Antibody replacements at the surface of a probable Fe(2+)-trafficking protein

The surface this antibody Fv covers is part loop and part helix, with exposed methionine, proline and tyrosine among basic side chains. It belongs to the probable Fe(2+)-trafficking protein of Pseudomonas syringae pv. syringae. Nothing here has been assayed: structures and binding effects alike are a model's predictions.

Target: MTRTVMCRKYKEELPGLERAPYPGAKGEDIFNHVSQKAWADWQKHQTLLINERRLNMMNAEDRKFLQTEMDKFLSGEEYAQAEGYVPPEK

Starting Fv: VH: QITLKESGPTLVKPTQTLTLTCTVSGFSLTSDQVHWIRQPPGKALEWLGVINYNGLTNYNAAFMSRLTITKDNSKNQVVLTMNNMDPVDTATYYCARSTHGDIYFDYWGQGTLVTVSS VL: DIQMTQSPSSLSASVGDRVTITCKASQDIDKYLAWYQQKPGKAPKLLIYDATNRATGVPDRFSGSGYGTDFTFTISSLQPEDIATYFCQQAWSIPFTFGQGTKLEIK

Modelled complex:
Amino acid sequence: MTRTVMCRKYKEELPGLERAPYPGAKGEDIFNHVSQKAWADWQKHQTLLINERRLNMMNAEDRKFLQTEMDKFLSGEEYAQAEGYVPPEK
Amino acid sequence: QITLKESGPTLVKPTQTLTLTCTVSGFSLTSDQVHWIRQPPGKALEWLGVINYNGLTNYNAAFMSRLTITKDNSKNQVVLTMNNMDPVDTATYYCARSTHGDIYFDYWGQGTLVTVSS
Amino acid sequence: DIQMTQSPSSLSASVGDRVTITCKASQDIDKYLAWYQQKPGKAPKLLIYDATNRATGVPDRFSGSGYGTDFTFTISSLQPEDIATYFCQQAWSIPFTFGQGTKLEIK
């Protein structure tokens, strides 16, 4: 049967990933706390960002931008925060 | 579980074209990147190029005029083609994976020694 | 191209010793540095990524530190199986480049 995790983004028990997407602690955190649905939604959003901003994954600055956006996307904070929420700058 | 394996000729004559195939298992070529990296005997590793999850390529400028990387996602194969081989290109050639979004080589093939000589 | 310079080029130590290897980048590469172990006739094995993070299954005795241009790799208590050559690699920009290696020998 499909394993489940308490998804950090959607704050409910959902099917988890079949394996960690990254080596080490970074991948373990996502494996244990990010649902398959949230990961798929992030991948769609990431593709949009890469295409609209013409990012090159081989450049560290572009990877750094995507890392920041991934953290925001997967954070478990609601998108429309109370007034005074300021997203991290690039 | 995750494996990469290089195959192809081990001896090539100068001016000939080298073709190496990396066969992968345990991950999808649509989610991860595969790089080609070589190591001349007794020397440091040299990064040659990458084919991304989406099929885009980037090459080391020192090799880009004679280097082509292609893939077939359904066959789990990545192919390196390197034209106009020279004895200085003698090296062990590796394919290696990096995950989506990171450029760290967490799984490597065993490598194949390619000797370029008359 | 970003040049990666390792020090020392070779090192001899006893089992149980603390071993330190350094790597210097010719420009600021932020945290984007990895360390690899390579035994003779074998492919490299990733030990440390993002300067400080251990890869899956890597023992606690291996660690990394640093930021910017100066990076350090440490084996806290050397084991017999740690005989190898160790390389750093920058992941800042293409071409991704490697240090020349540090050959570690055990007495």
């Amino acid at each position: 049967m499909t394993r489940t995790v308490m998804c950090r983004k959607y704050k409910e028990e959902l099917p988890g990933l079949e394996r960690a997407p990254y080596p080490g602690a970074k991948g373990e955190d996502i494996f244990n706390h990010v649902s398959q649905k949230a990961w798929a939604d992030w991948q769609k959003h990431q593709t949009l960002l890469i295409n609209e901003r013409r990012l090159n994954m081989m450049n560290a600055e572009d990877r750094k931008f995507l890392q920041t956006e991934m953290d925001k996307f997967l954070s478990g904070e609601e998108y429309a925060q109370a007034e005074g929420y300021v997203p991290p700058e690039k | 579980q995750i494996t990469l394996k290089e195959s192809g000729p081990t001896l090539v004559k100068p001016t000939q074209t080298l073709t190496l195939t990396c066969t992968v298992s345990g991950f999808s070529l649509t989610s991860d990147q595969v790089h080609w990296i070589r190591q001349p005997p007794g020397k440091a590793l040299e990064w040659l190029g990458v084919i991304n999850y989406n099929g885009l390529t980037n090459y080391n400028a020192a090799f880009m005029s004679r280097l082509t990387i292609t893939k077939d996602n359904s066959k789990n194969q990545v192919v390196l083609t390197m034209n106009n081989m020279d004895p200085v290109d003698t090296a062990t050639y590796y394919c290696a994976r990096s995950t989506h979004g990171d450029i760290y080589f967490d799984y490597w093939g065993q490598g194949t020694l390619v000797t370029v000589s008359s | 191209d970003i040049q990666m310079t390792q020090s020392p080029s070779s090192l001899s130590a006893s089992v149980g010793d603390r071993v330190t290897i350094t790597c210097k980048a010719s420009q600021d590469i932020d945290k984007y540095l990895a360390w690899y172990q390579q035994k003779p006739g074998k492919a490299p094995k990733l030990l440390i990524y993002d300067a400080t993070n251990r890869a899956t299954g890597v023992p606690d005795r291996f660690s990394g530190s640093g930021y910017g241009t100066d990076f350090t790799f440490t084996i806290s208590s050397l084991q017999p199986e740690d005989i190898a050559t160790y390389f750093c690699q920058q992941a800042w920009s293409i071409p991704f480049t490697f240090g020349q290696g540090t050959k570690l020998e055990i007495k």

Numbering is sequential along each chain. Binder residues carry HC or LC for heavy or light chain, and unprefixed residues are the target's. Each step modifies the template, the best design so far, and is compared with it.

The first step is LC W92Y, where the tryptophan lies against Ala60 and Glu61 and shares a backbone hydrogen bond with Ala60. The design ranks better and becomes the template. Tyrosine keeps the Ala60 contacts and leaves Glu61, while HC Tyr53 reaches Thr47, Ile50 and Met57. The smaller ring may let the Fv settle differently.

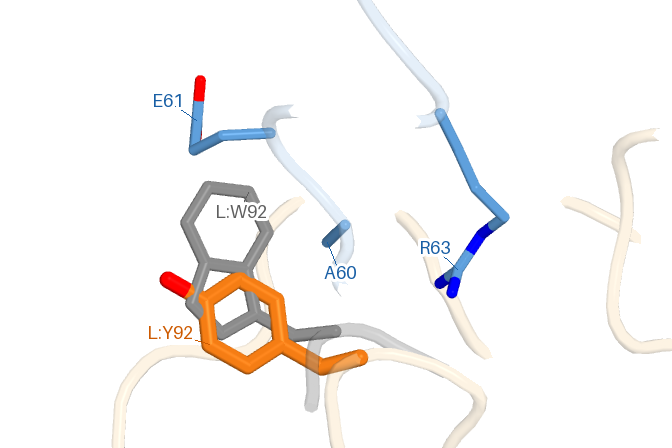
LC W92Y near Ala60, Glu61 and Arg63, with the old side chain gray, the new orange and target residues blue. Here and below, any dashes link polar atoms that lie close in one sampled model; only those that persist from model to model count as bonds in the text.

Next come LC Y32F and LC A91E. The tyrosine rests on Ala60, and the alanine's backbone hydrogen-bonds to Arg63. Predicted affinity is higher, and both are kept. Phenylalanine adds packing on Lys64, and LC Lys31 bonds to Gln67, though HC Tyr53 loses its recent contacts. Glutamate retains the backbone bond and may suit the basic surroundings, although no salt bridge appears.

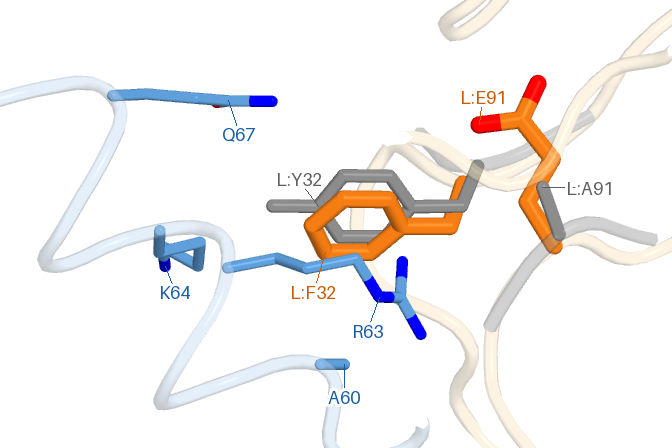
LC Y32F and LC A91E with Ala60, Arg63 and Lys64.

HC Q33H, HC G101D and HC I103L follow. The glutamine grazes Met58, the glycine grazes Met57 and Arg63, and the isoleucine packs against Met58 and Arg63. The set is computed to be favorable and is carried forward. Histidine stays marginal and leucine keeps the packing, while aspartate lies against Tyr22 and hydrogen-bonds to it, a plausible gain that this step does not isolate.

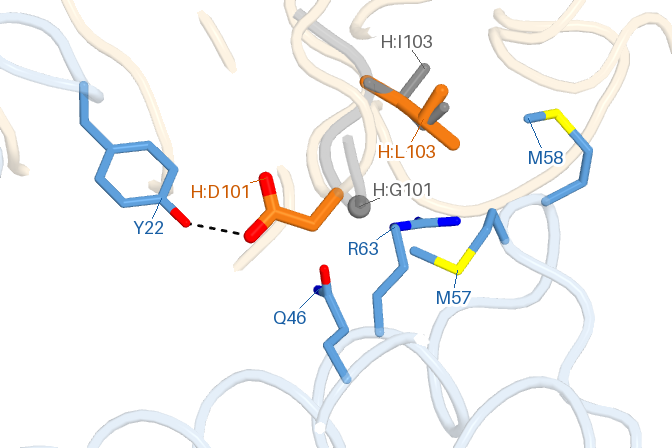
HC I103L and HC G101D with Tyr22, Met58 and Arg63.

HC N52A and HC H100I replace an asparagine brushing Met58 and a histidine bonded to Gln46. The pair ranks slightly better and joins the template. Alanine makes no lasting contact, isoleucine settles on Met57, and HC Ile2 meets Arg19. Nonpolar packing may just outweigh the lost hydrogen bond.

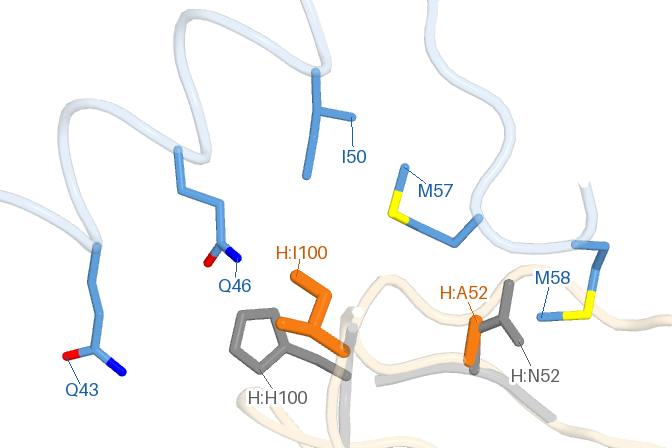
HC H100I and HC N52A with Gln46, Met57 and Met58.

LC A55Q lengthens a side chain that skims Pro23 and Gly24. Predicted affinity is far lower, so alanine stays. Glutamine contacts Pro23 and bonds to the Gly24 backbone, but HC Gly26 loses its backbone bond to Arg19. These contacts hardly explain so large a drop.

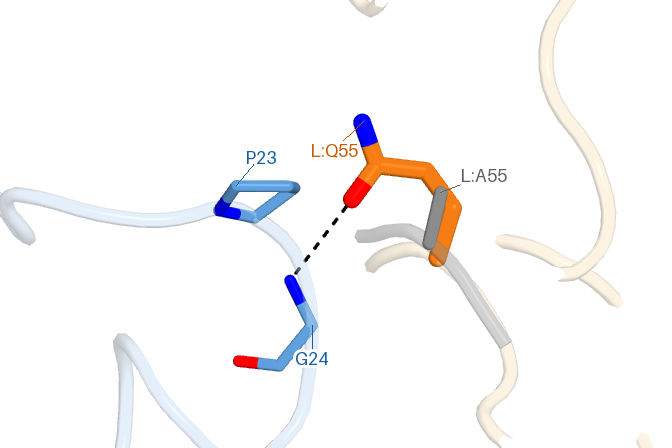
LC A55Q beside Pro23 and Gly24.

The next step combines HC H33Q, HC I100H, HC L103S and LC Y92F. The histidine grazes Met57 and Met58, the isoleucine covers Met57, the leucine covers Met58 and Arg63, and the tyrosine meets Ala60 and Arg63. This ranks worse and is dropped. HC His100 bonds to Gln46, HC Ser103 bonds to Arg63, and LC Phe92 keeps tyrosine's contacts. The polar bonds probably fail to repay the lost methionine packing.

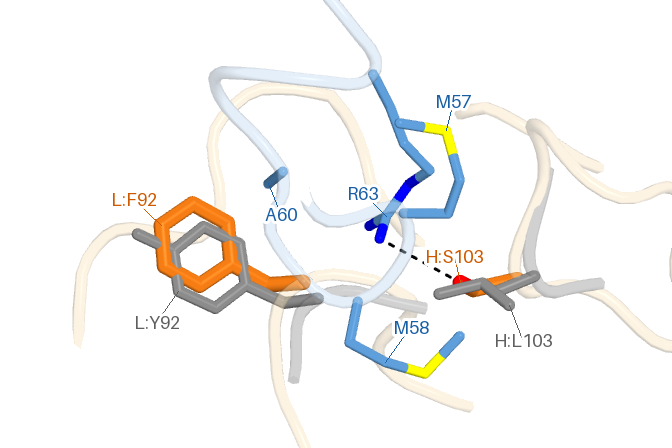
LC Y92F and HC L103S with Met58, Ala60 and Arg63.

HC H33S, HC I100S and HC D101Y alter the histidine and isoleucine by Met57 and the aspartate bonded to Tyr22 and, through its backbone, Gln67. Together they are predicted to be harmful, and the template stands. Tyrosine lies against Gln46, Ile50 and Met57, while the serines contribute little contact. Its packing apparently cannot make up for what is removed.

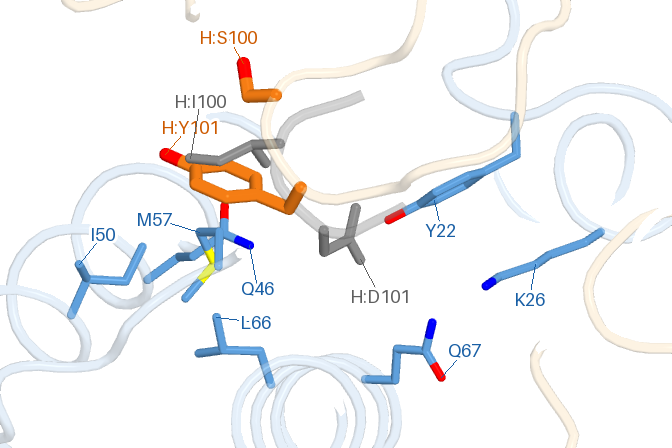
HC D101Y and HC I100S with Tyr22, Gln46, Ile50 and Met57.

HC H33I and HC D101W again replace the histidine near the methionines and the aspartate on Tyr22. The design ranks far worse and is discarded. No reliable binding geometry emerges, so crowding by tryptophan is only a guess.

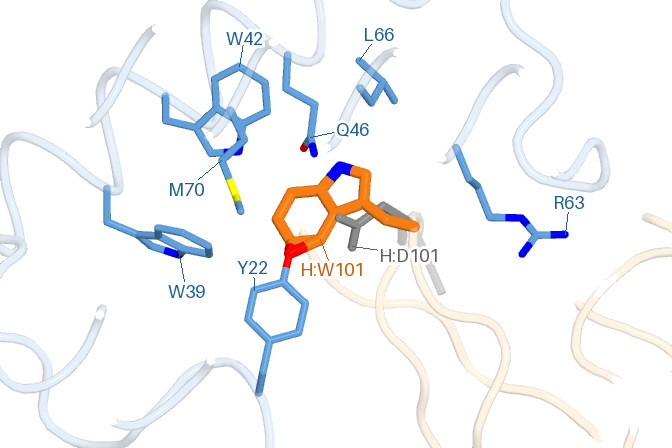
HC D101W with Tyr22, Trp42, Gln46 and Leu66.

Then come HC Y53R, HC T57K, HC I100H and HC L103I. The tyrosine skims Ile50 and Met57, the threonine has no stable partner, the isoleucine sits on Met57, and the leucine on Met58 and Arg63. The combination is expected to reduce affinity and is not kept. Neither new basic residue engages the target, and HC Ile103 packs like leucine. HC His100 trades Met57 for Gln46, which may contribute, along with lost Arg19 contacts.

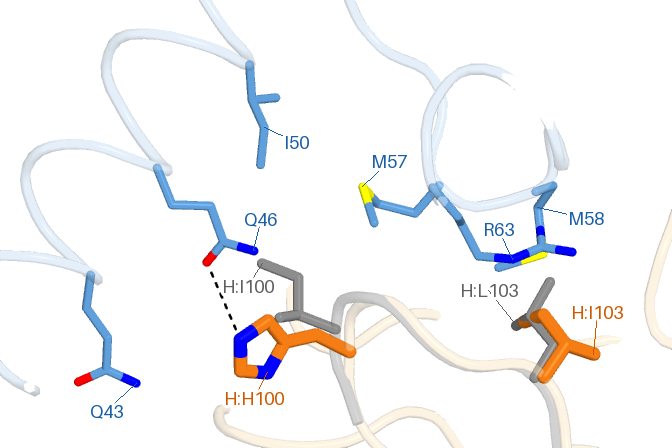
HC L103I and HC I100H with Gln46, Met57, Met58 and Arg63.

HC H33Q and HC T99S change the histidine grazing the methionines and a threonine grazing Pro21 and Tyr22. Predicted affinity is about the same, and the template is retained. Both new side chains remain peripheral, which probably explains the tolerance. HC Ile2 and HC Gly26 release Arg19 here too, so that loss need not be costly.

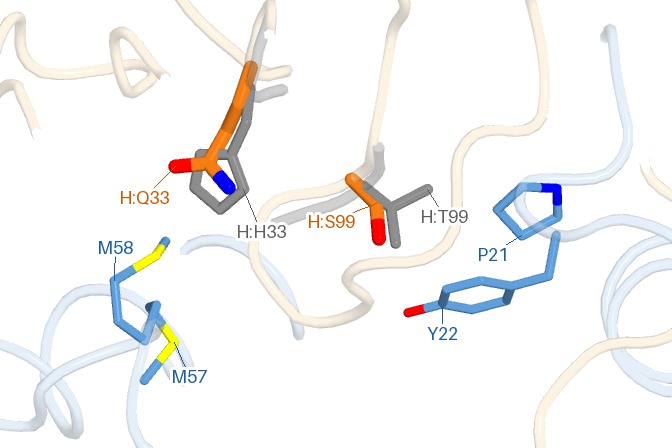
HC H33Q and HC T99S with Pro21, Tyr22, Met57 and Met58.

HC D101G, alone, removes the side chain bonded to Tyr22. It is computed to be unfavorable, so aspartate remains. Glycine only brushes Arg63 and Gln67. This isolates a contribution from the aspartate, most likely through Tyr22, and agrees with the tyrosine and tryptophan variants.

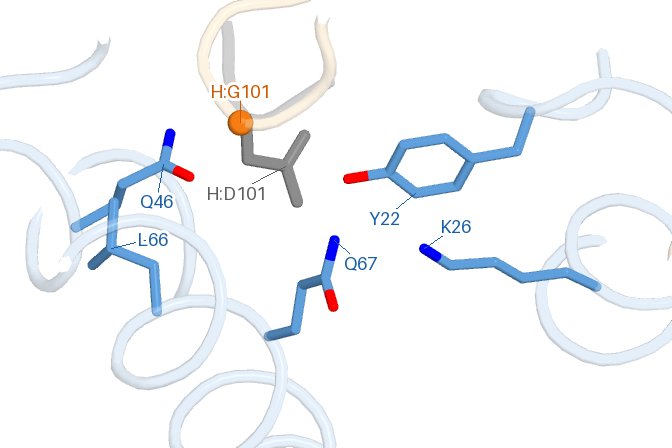
HC D101G with Tyr22, Gln46 and Gln67.

HC D102Q and LC K31Q replace residues that each hydrogen-bond to Gln67. The pair ranks slightly worse and is set aside. HC Gln102 keeps its bond and adds packing on Tyr22 and Gln67, but LC Gln31 disengages and LC Asp30 nears the like-charged Glu61. Those costs may narrowly prevail.

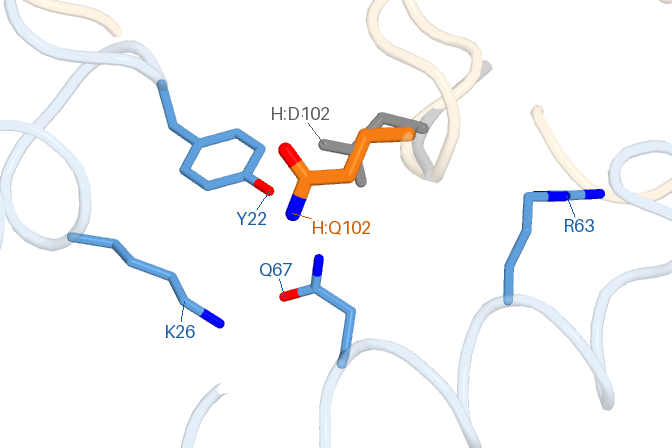
HC D102Q with Tyr22, Lys26 and Gln67.

HC N58M and LC F32E change an asparagine at the edge of Met58 and the ring lying on Ala60 and Lys64. Predicted affinity is much lower, and neither is adopted. The model cannot place this Fv with confidence. Losing the ring is a possible cause, but the replacements cannot be separated.

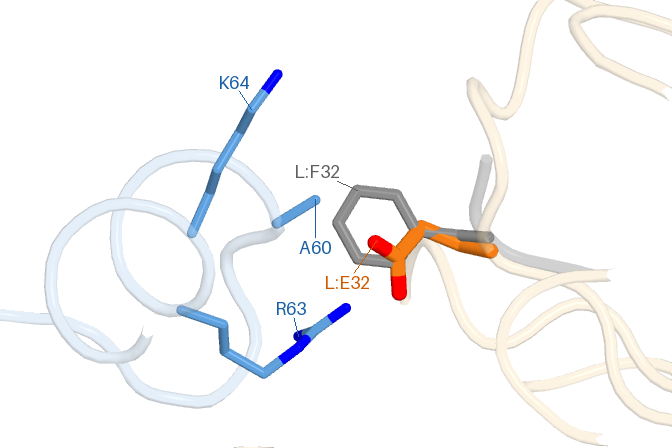
LC F32E with Ala60, Arg63 and Lys64.

LC Y92W restores tryptophan where tyrosine touches Ala60 and bonds through its backbone to Arg63. It ranks worse, so tyrosine stays. Tryptophan makes the same contacts, leaving the preference unexplained, although it matches the first step.

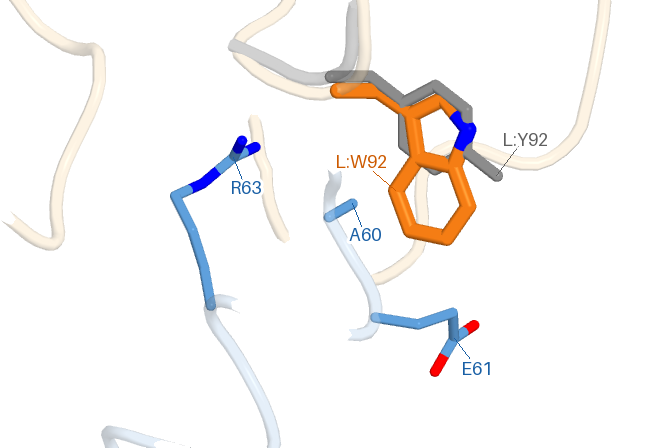
LC Y92W with Ala60, Glu61 and Arg63.

HC V50S, HC Y53I and LC F32Y alter the valine on Met58, the tyrosine skimming Ile50 and Met57, and the ring on Ala60 and Lys64. They are predicted to be very harmful and are dropped. The modelled complex is too uncertain to read. Since LC Tyr32 was accommodated at the start, the heavy-chain changes are reasonable suspects.

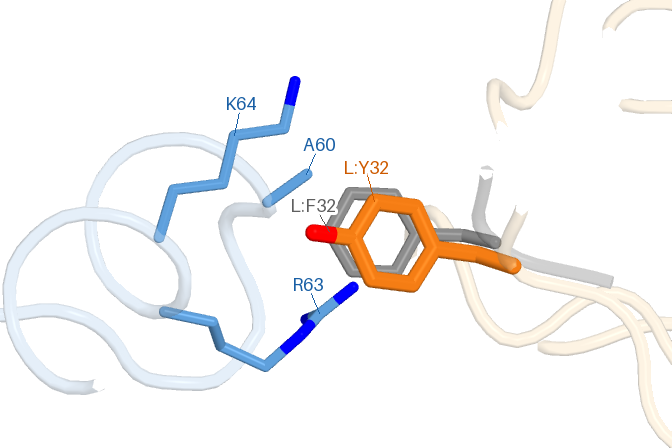
LC F32Y with Ala60, Arg63 and Lys64.

Another step brings HC Y53F, HC T99A, HC D102S and LC I94V. The tyrosine lightly touches Ile50 and Met57, and the threonine Pro21 and Tyr22; the aspartate bonds to Gln67, and the isoleucine rests on Met58. The set is expected to enhance affinity and becomes the template. Phenylalanine packs against Ile50, HC His33 closes on Met57, and valine holds Met58, while alanine and serine make little contact. A snugger nonpolar fit may be responsible, though no single replacement can be credited.

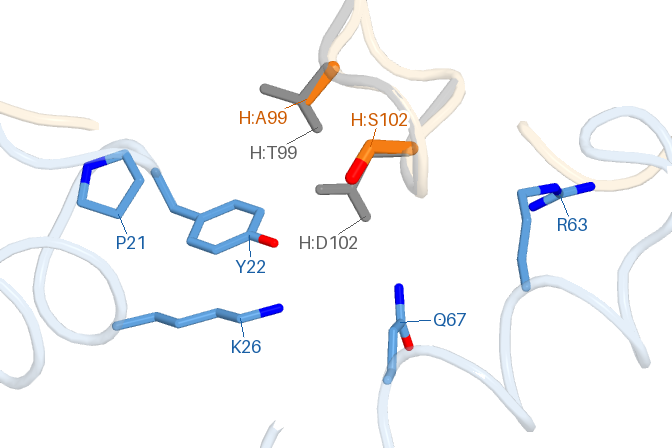
HC D102S and HC T99A with Pro21, Tyr22, Arg63 and Gln67.

LC Y49V and LC F96N remove a tyrosine that covers Pro23 and bonds to its backbone, and a phenylalanine on Met58. The pair is predicted to be harmless but no real gain, so the template holds. Valine still touches Pro23, while asparagine leaves Met58. A new backbone bond between LC Arg54 and Gly24 may partly compensate.

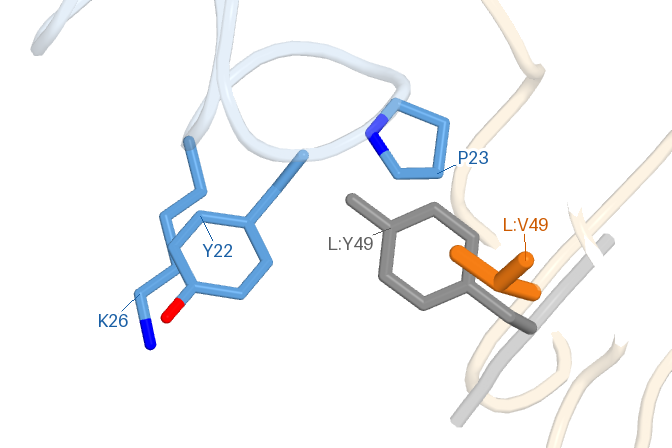
LC Y49V with Tyr22, Pro23 and Lys26.

HC Y104K, LC F32Q and LC E91W replace the tyrosine on Pro23, the ring on Ala60 and Lys64, and the glutamate whose backbone bonds to Arg63. The result ranks far worse and is discarded. The Fv shifts on the target, and lysine finds no partner, although glutamine and the tryptophan backbone bond to Arg63. Lost ring packing and a more positive charge near a basic surface could both matter.

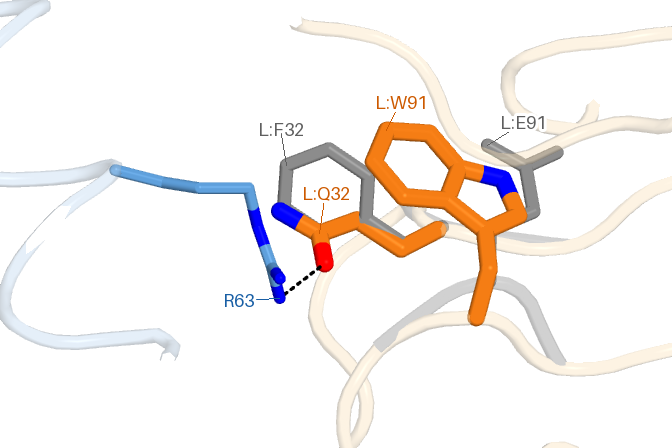
LC F32Q and LC E91W near Arg63, with the old binder laid onto the new pose.

HC S102D and LC V94T change a serine brushing Tyr22 and Arg63 and the valine on Met58. Predicted affinity is essentially unchanged, and the template stays. Aspartate regains the Gln67 bond, and threonine, shaped much like valine, keeps Met58. Both positions seem tolerant of such modest changes.

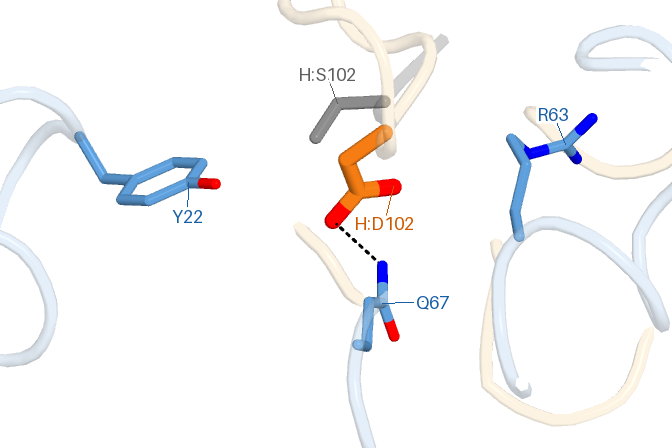
HC S102D with Tyr22, Arg63 and Gln67.

The best design overall ranks far better than the start and has a confidently predicted interface. It carries HC Q33H, N52A, Y53F, T99A, H100I, G101D, D102S and I103L, with LC Y32F, A91E, W92Y and I94V.

Final Fv: VH: QITLKESGPTLVKPTQTLTLTCTVSGFSLTSDHVHWIRQPPGKALEWLGVIAFNGLTNYNAAFMSRLTITKDNSKNQVVLTMNNMDPVDTATYYCARSAIDSLYFDYWGQGTLVTVSS VL: DIQMTQSPSSLSASVGDRVTITCKASQDIDKFLAWYQQKPGKAPKLLIYDATNRATGVPDRFSGSGYGTDFTFTISSLQPEDIATYFCQQEYSVPFTFGQGTKLEIK

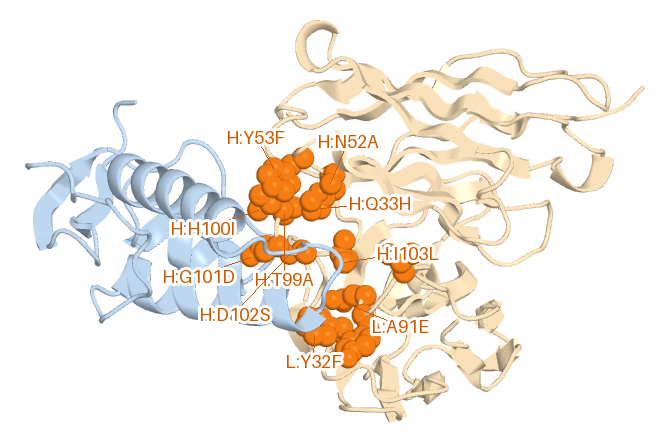
The final complex, with the target pale blue, the binder pale orange and side chains that differ from the start as orange spheres.

The predictions favor a largely nonpolar cover for Ile50, Met57 and Met58, built from HC Phe53, HC Ile100, HC Val50 and HC Leu103, with HC His33 and LC Val94 alongside. They favor aspartate at HC 101 against Tyr22 and tyrosine over tryptophan at LC 92, both supported by single replacements. With less direct evidence, they favor LC Phe32 on Ala60 and Lys64, and LC Glu91 near Arg63. HC 99 and HC 102 accept several small side chains, and the rings at LC 49 and LC 96 appear dispensable.

The predictions argue against glutamine in place of the small LC Ala55 and against glycine at HC 101. Combined replacements also suggest avoiding large aromatics at HC 101, polar residues at HC 50, HC 100 and HC 103, and loss of the ring at LC 32. On this surface, an added hydrogen bond is by itself a poor guide to predicted affinity.